Mutating a nanobody against a bacterial RelE/ParE family toxin

The target was a RelE/ParE family toxin from a bacterial type II toxin-antitoxin system, in which a protein antitoxin normally keeps the toxin in check.

Target sequence: MPSKKVGLHEAAFAEAQAAYDWYATRNPAAAAAFIDELDHAIEQIGMFPDTGPSHLSGTRRYVMRRFPFTVIYRERERTIEIVAVAHARRRPGYWKERLKH

Starting nanobody sequence: EVQLVESGGGLVQAGGSLGLSCSASGLIFNPYEMGWYRQAPGKQREFVARISLFGNKNYADTVKGRFTISRDNAKNTVYLQMNSLKPEDTAVYYCSSPAGADDDYWGQGTLVTVSS

Modelled complex:
């Protein structure tokens, strides 16, 4: 099946950048690993968008294996939108306002 | 609407260099991946290079070490620096952005001609 193109909501990109910056100041190898796993997650989401478990408000999730983050996404007409790169300690659904067009 | 505009193509001597750019406008969110493809006369369109939002890069084997992709996320612009150009690099170069979900959503292309 052809993979769908993936884009990040501005706030989701900011969350990923903040996580990367946090790791980079403490352990550059962990920062690199975080980005590599995030890239992998996004590739899997683009190739197999329907395989992620259903989540709040019509979204799906991809739980990162080595890092305490979950990628929250939804399918749009032509693309897949990453709505959040959510740290495990954040309130469930804190990103719901991002679903407004 | 999303628009992709390639520029920088032209005629260059073998061994020379050329820089391409692609500006994307009308985006509603940050595209994760942007890339370059090319199509030579009578051949199928082929992958050249891609870059993720976080700077991870991939290249076709035929251009590794000669071409460099880069990206300015603030401007939604992707660049392709082509060095040590060969006649076989002659092609129309196309930019790709995930604002179009299908491979059918491309820029109009910019022609690169490498003469011997």
């Amino acid at each position: 099946m052809p993979s769908k193109k993936v884009g990040l909501h501005e706030a989701a990109f900011a969350e990923a950048q903040a996580a990367y910056d946090w790791y980079a100041t403490r352990n550059p190898a962990a920062a690199a690993a975080f980005i590599d796993e995030l890239d992998h997650a996004i590739e899997q989401i683009g190739m197999f968008p329907d395989t992620g478990p259903s989540h709040l408000s019509g979204t799906r999730r991809y739980v990162m294996r080595r890092f305490p983050f979950t990628v929250i996404y939804r399918e749009r007409e032509r693309t897949i939108e990453i709505v959040a790169v959510a740290h495990a300690r954040r309130r469930p659904g804190y990103w719901k306002e991002r679903l407004k067009h | 609407e999303v628009q992709l505009v390639e520029s920088g193509g032209g005629l260059v001597q073998a061994g020379g260099s050329l820089g391409l750019s692609c500006s994307a406008s009308g985006l509603i969110f940050n595209p994760y991946e942007m890339g370059w493809y090319r199509q030579a006369p009578g051949k199928q369109r082929e992958f050249v290079a891609r870059i993720s939002l976080f700077g991870n890069k991939n290249y076709a084997d035929t251009v590794k070490g000669r071409f460099t992709i880069s990206r300015d996320n603030a401007k939604n612009t992707v660049y392709l620096q082509m060095n040590s150009l060969k006649p076989e690099d002659t092609a129309v170069y196309y930019c790709s952005s995930p604002a179009g979900a299908d491979d059918d959503y491309w820029g109009q292309g910019t022609l690169v001609t490498v003469s011997s």

The site combined a target strand, V6 to L8, with helices bearing the hydrophobic F13, A16, I35, L38 and I42 and the acidic D39 and E43. In the binder's CDR1 loop, N30 and Y32 paired with that strand through backbone hydrogen bonds. In CDR2, L53 and F54 lay against the hydrophobic surface, while CDR3 reached the target's loops. Numbering is sequential along each chain and follows no antibody scheme. All structures and binding outcomes here were computed, not measured.

The first candidate carried A99G, and its predicted interaction with the target was essentially unaffected. This CDR3 alanine had only grazed target T79, and glycine only grazed target K5, so there was probably little to lose. The starting design remained the running best.

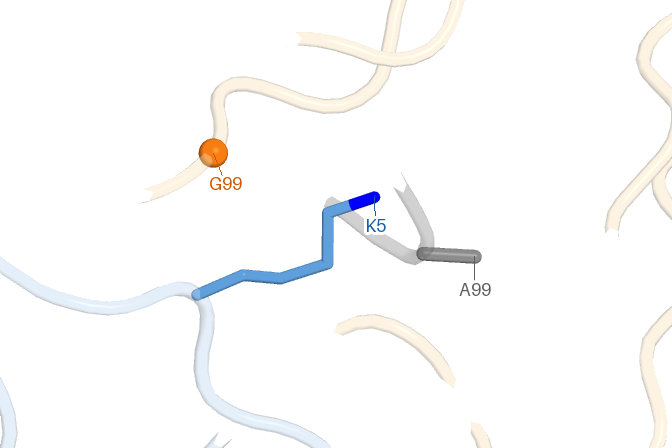
A99G near target K5, with the old binder laid onto the new pose, the old side chain gray, the new residue orange and the target blue. Throughout, dashed lines are the polar contacts of just the one model drawn; the description keeps to bonds found in a majority of the models.

Taken on its own, Y32N appeared to disfavor binding in the model and was dropped. Besides pairing with the strand, the tyrosine had packed against target V6, L8, D39 and I42 and hydrogen-bonded to D39. The variant could not be placed reliably, but asparagine was probably too small to cover that surface.

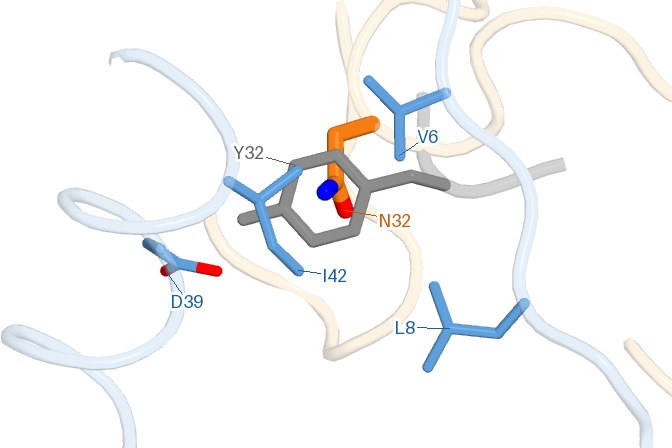
Y32N laid onto the earlier design's pose, beside target V6, L8, D39 and I42.

Consider N30S next. It made little difference to predicted binding and was not kept. Serine lost asparagine's additional hydrogen bond to the backbone of target L8 but preserved the main-chain pairing, suggesting that the pairing mattered more.

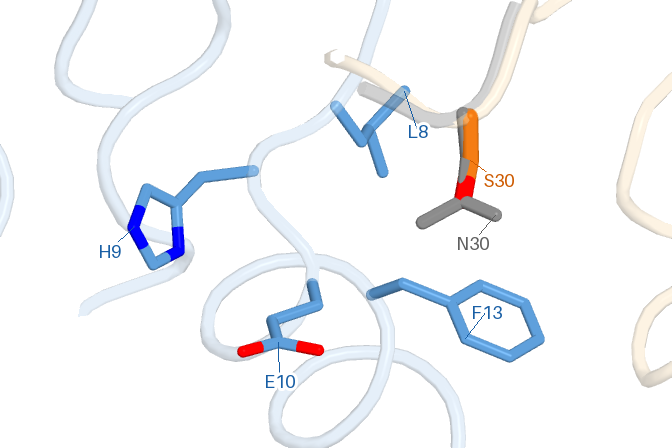
N30S beside target L8, H9, E10 and F13.

As for A101H, computed binding was about the same, and alanine stayed. It had rested against target R78 from CDR3. The histidine variant gave no trustworthy pose, so contacts could not explain the tolerance.

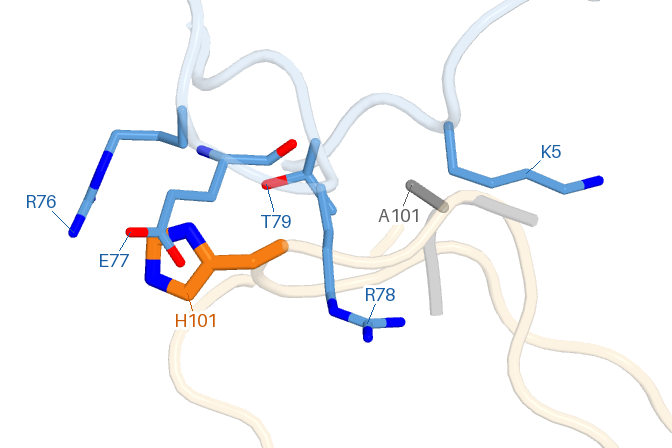
A101H laid onto the earlier design's pose, near target K5, R78 and T79.

With F29Q, the binder's predicted hold on the target tightened. The CDR1 phenylalanine had lain against target G7, L8 and T79. Glutamine instead made a backbone-to-backbone hydrogen bond with L8, while binder I28 took up packing against target V6, G7 and T79. Removing the ring may have let the loop settle along the strand. This candidate became the running best.

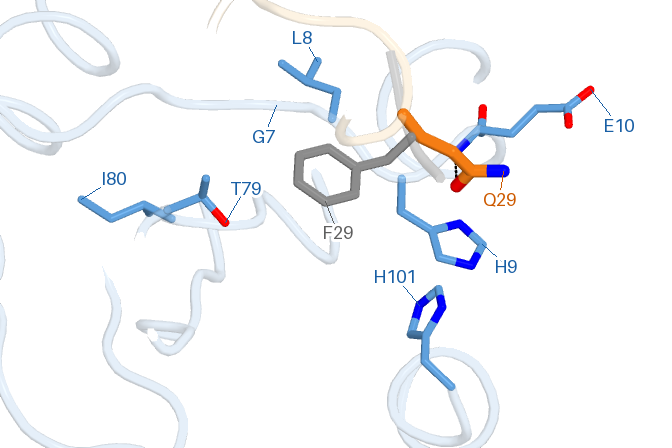
F29Q among target G7, L8, H9, E10 and T79.

The modelled interaction between the target and the K57T variant was much as before. Neither residue at this CDR2 position made a lasting target contact, and lysine was retained.

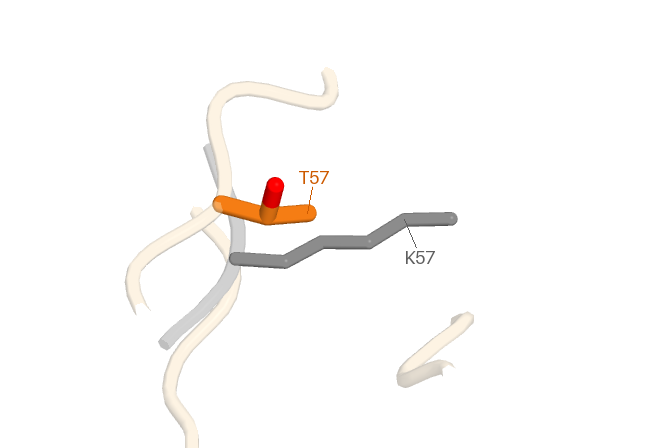
K57T, with no target residue close enough to be drawn.

By itself, G100Q was predicted to disfavor binding and was set aside. The CDR3 glycine had brushed target K5, R78 and T79. Glutamine brushed target S3 instead, and binder I28 lost its packing against target V6. Adding a side chain may have shifted the loops.

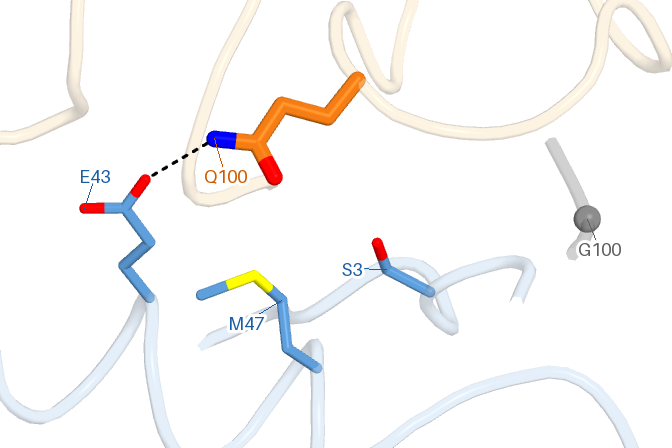
G100Q near target S3, E43 and M47, with the old binder laid onto the new pose.

Then came Y32R, which hurt predicted binding badly. Arginine might seem a natural partner for target D39, but the variant had no dependable pose. A flexible, charged chain probably could not reproduce the ring's fit against target V6 and I42. Tyrosine stayed.

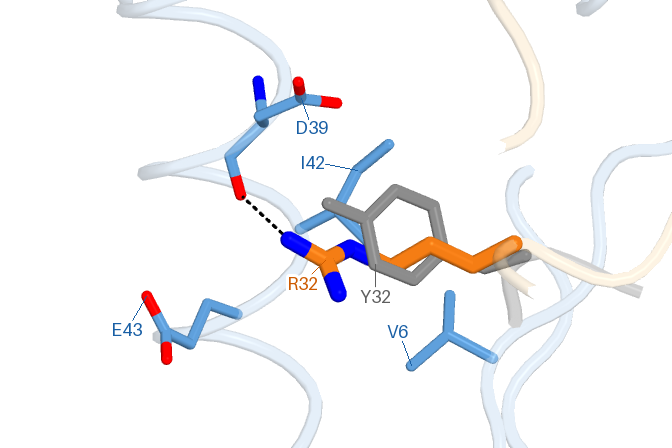
Y32R beside target V6, D39, I42 and E43.

In the case of N56D, computed binding suffered. The CDR2 asparagine had touched target D39 and hydrogen-bonded to it. The variant's placement was uncertain, but replacing an amide donor with a negative charge beside another carboxylate would be expected to cause repulsion. Asparagine was kept.

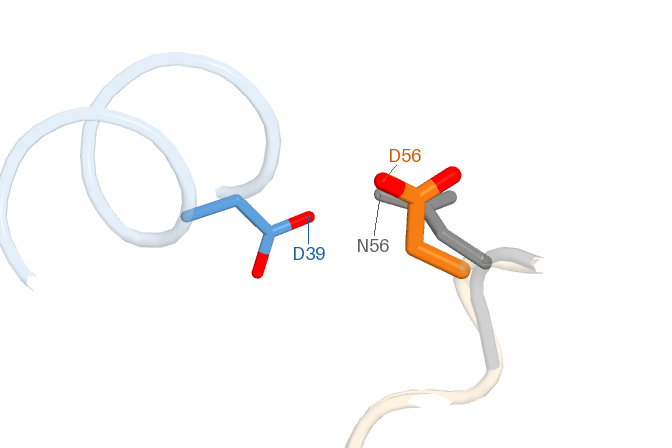
N56D beside target D39.

With L53F, the modelled hold loosened greatly, and the mutation was discarded. Leucine had fitted against target L8 and F13, whereas phenylalanine yielded no reliable pose. Both are hydrophobic, so the larger, rigid ring probably lacked room.

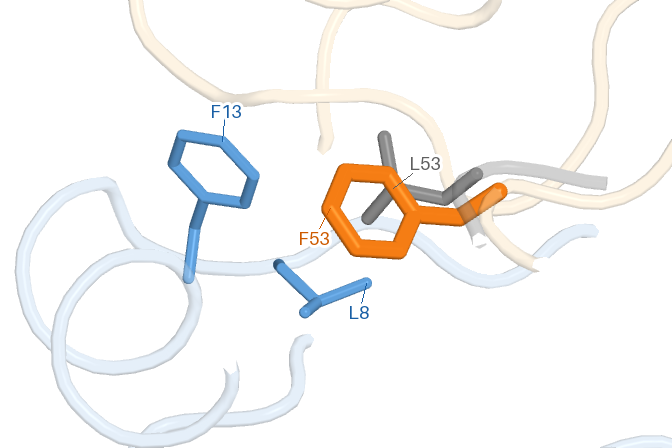
L53F beside target L8 and F13.

The predicted interaction with the F54M variant suffered. Phenylalanine had reached target L8, F13, A16, I35, L38 and I42, while methionine lay against A16, Y20 and I35. Binder I28 also lost packing along the strand, and binder Q29 lost its backbone bond. The ring, which was retained, seemed to seat CDR1 as well as its own loop.

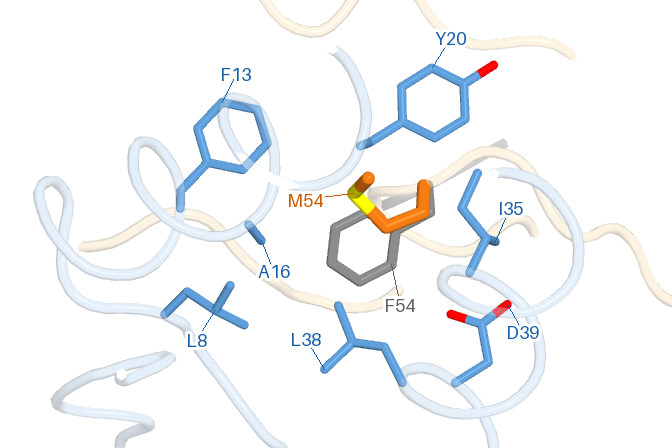
F54M among target L8, F13, A16, Y20, I35 and L38.

Taken alone, S52T appeared to favor binding in the model. The CDR2 serine had scarcely reached target D39, but threonine hydrogen-bonded to it. Target E43 also gained a hydrogen bond from binder Y32 and a salt bridge with binder R50. Threonine's extra methyl group may have oriented its hydroxyl toward this acidic helix. The running best now carried F29Q/S52T.

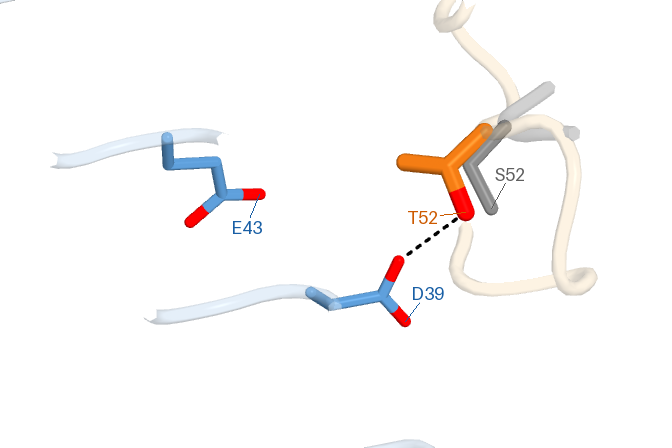
S52T beside target D39 and E43.

Turning to N30Y, predicted binding hardly changed, and the running best stood. Tyrosine kept the backbone pairing with target L8 and packed against target E10 and F13, but gave up asparagine's other hydrogen bonds. Binder Q29 and Y32 gained packing, while I28 lost some and Q29 lost its backbone bond. These changes may have cancelled out.

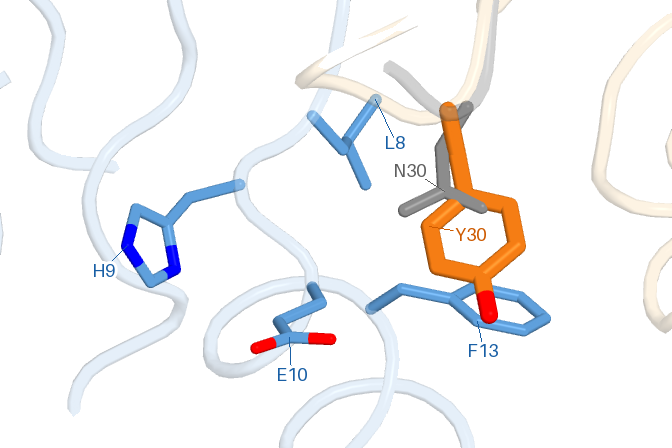
N30Y beside target L8, H9, E10 and F13.

For N30L, computed binding was likewise unaffected, and asparagine stayed. Leucine made the same contacts as tyrosine, with similar shifts nearby and a new contact between binder Q29 and target E81. Such different side chains all preserved the pairing with target L8, suggesting that position 30 worked mainly through its backbone.

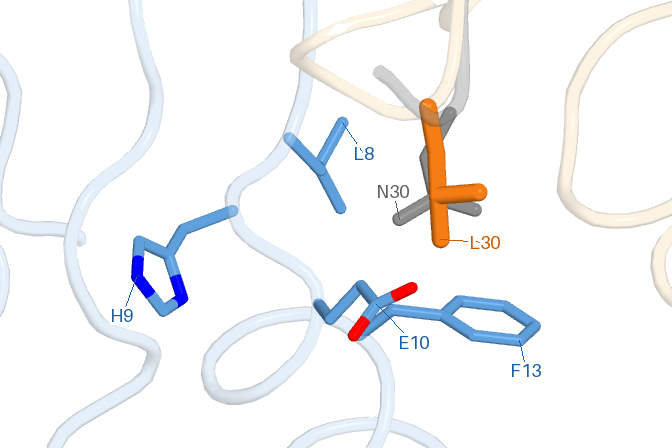
N30L beside target L8, H9, E10 and F13.

With Y32T, the expected hold loosened sharply. By now the tyrosine packed against target V6, D39, I42 and E43 and hydrogen-bonded to the acidic pair. The variant could not be positioned with confidence, but a short, branched side chain probably could not span that surface, even with a hydroxyl. It was rejected.

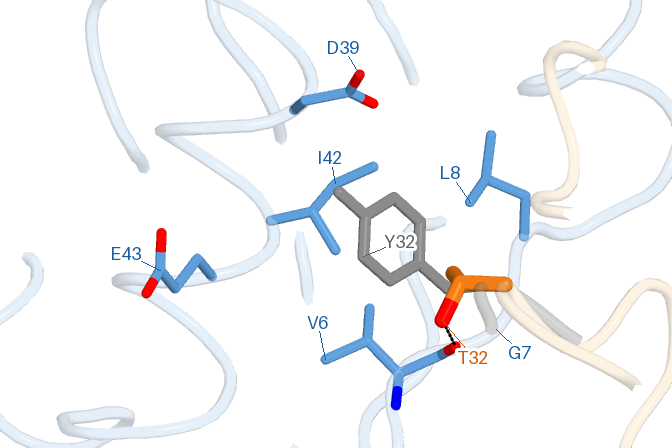
Y32T among target V6, L8, D39, I42 and E43.

The modelled interaction with the L53V variant was about unchanged, so leucine remained. Valine kept contact with target F13 but lost L8, against which binder Y32 and F54 gained packing. Binder T52 also packed against target D39. Neighbors could apparently compensate for a smaller residue here more easily than accommodate a larger one.

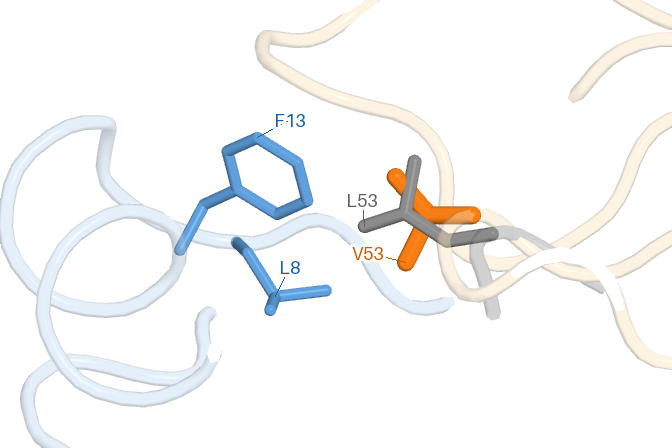
L53V beside target L8 and F13.

On its own, P31F was predicted to disfavor binding and was not adopted. Both residues merely skimmed target V6 and G7, yet binder I28 lost its packing against target G7 and T79, and binder Q29 lost its bond to the strand. Proline's constrained backbone may have been holding CDR1 in shape.

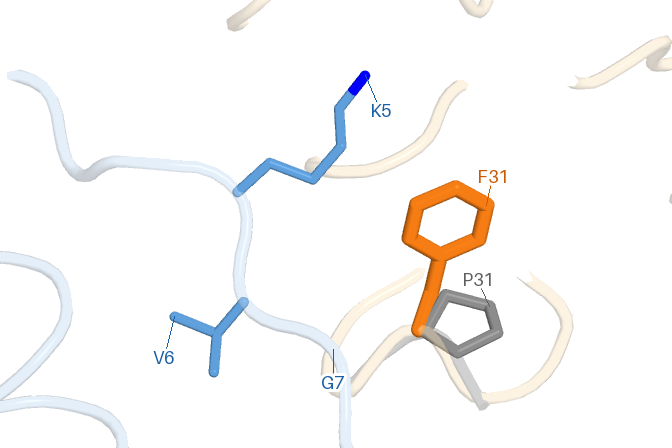
P31F beside target K5, V6 and G7.

Now consider Y32H. It helped predicted binding and joined the running best. Histidine preserved the backbone pairing with target V6, the packing against V6, D39 and I42, and a hydrogen bond to D39, although the contacts with target E43 disappeared. Binder Q29, T52 and F54 gained packing against target E10, D39 and L8, respectively. A smaller polar ring may have done tyrosine's main job while letting its neighbors sit closer.

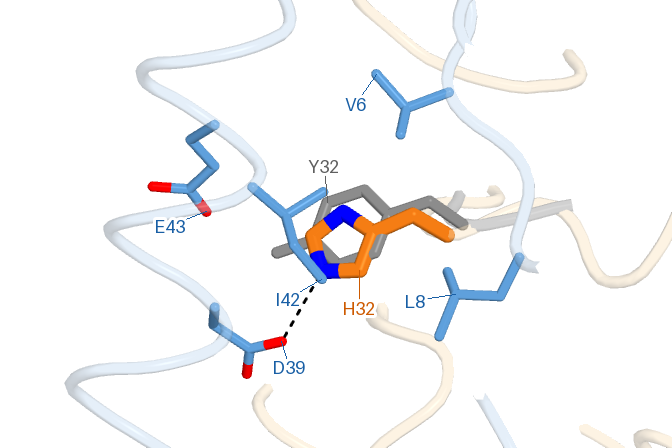
Y32H among target V6, L8, D39, I42 and E43.

As for F54L, computed binding suffered, and phenylalanine stayed. Leucine still touched target F13 and I35 but no longer reached L8, A16, L38 or I42. As with methionine, hydrophobicity without the broad ring seemed insufficient.

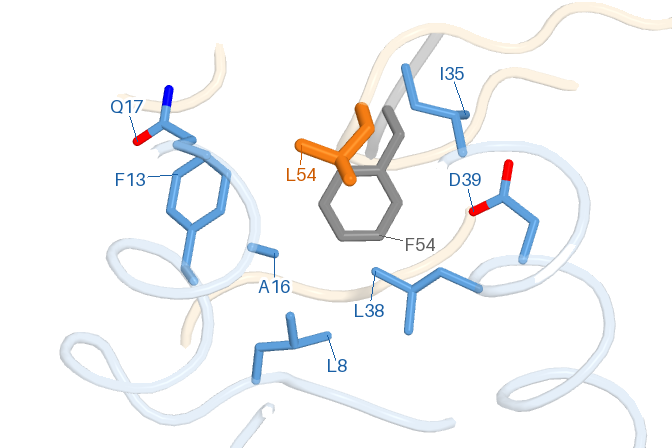
F54L among target L8, F13, A16, I35 and L38.

The best design overall was F29Q/S52T/Y32H. It was predicted to bind far better than the start, with moderate confidence in its modelled interface.

Final sequence: EVQLVESGGGLVQAGGSLGLSCSASGLIQNPHEMGWYRQAPGKQREFVARITLFGNKNYADTVKGRFTISRDNAKNTVYLQMNSLKPEDTAVYYCSSPAGADDDYWGQGTLVTVSS

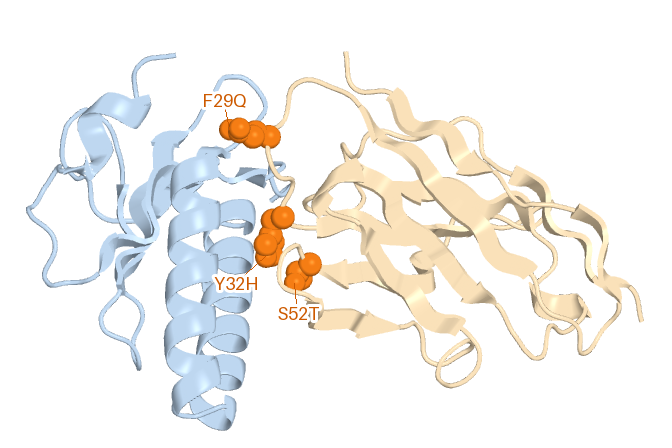
The whole final complex, with the target pale blue, the binder pale orange and the side chains that differ from the start as orange spheres.

The predictions favored a binder whose CDR1 ran along the target's V6 to L8 strand, pairing through the backbone at positions 29, 30 and 32. Glutamine suited position 29 better than phenylalanine, with binder I28 supplying packing and P31 probably maintaining the loop's shape. Position 30 accepted varied side chains. Position 32 needed a ring able to hydrogen-bond, with histidine preferred to tyrosine, and asparagine, threonine and arginine all disfavored.

In CDR2, the predictions favored phenylalanine at 54 and leucine or valine at 53 to cover the hydrophobic patch around target F13. Beside target D39, they favored neutral hydrogen-bond donors, namely threonine at 52 and asparagine at 56. Binder positions 57, 99 and 101 tolerated the mutations tried. The changes to avoid were a bulky ring at 31 or 53, loss of the ring at 32 or 54, a negative charge at 56, and glutamine in place of glycine at 100.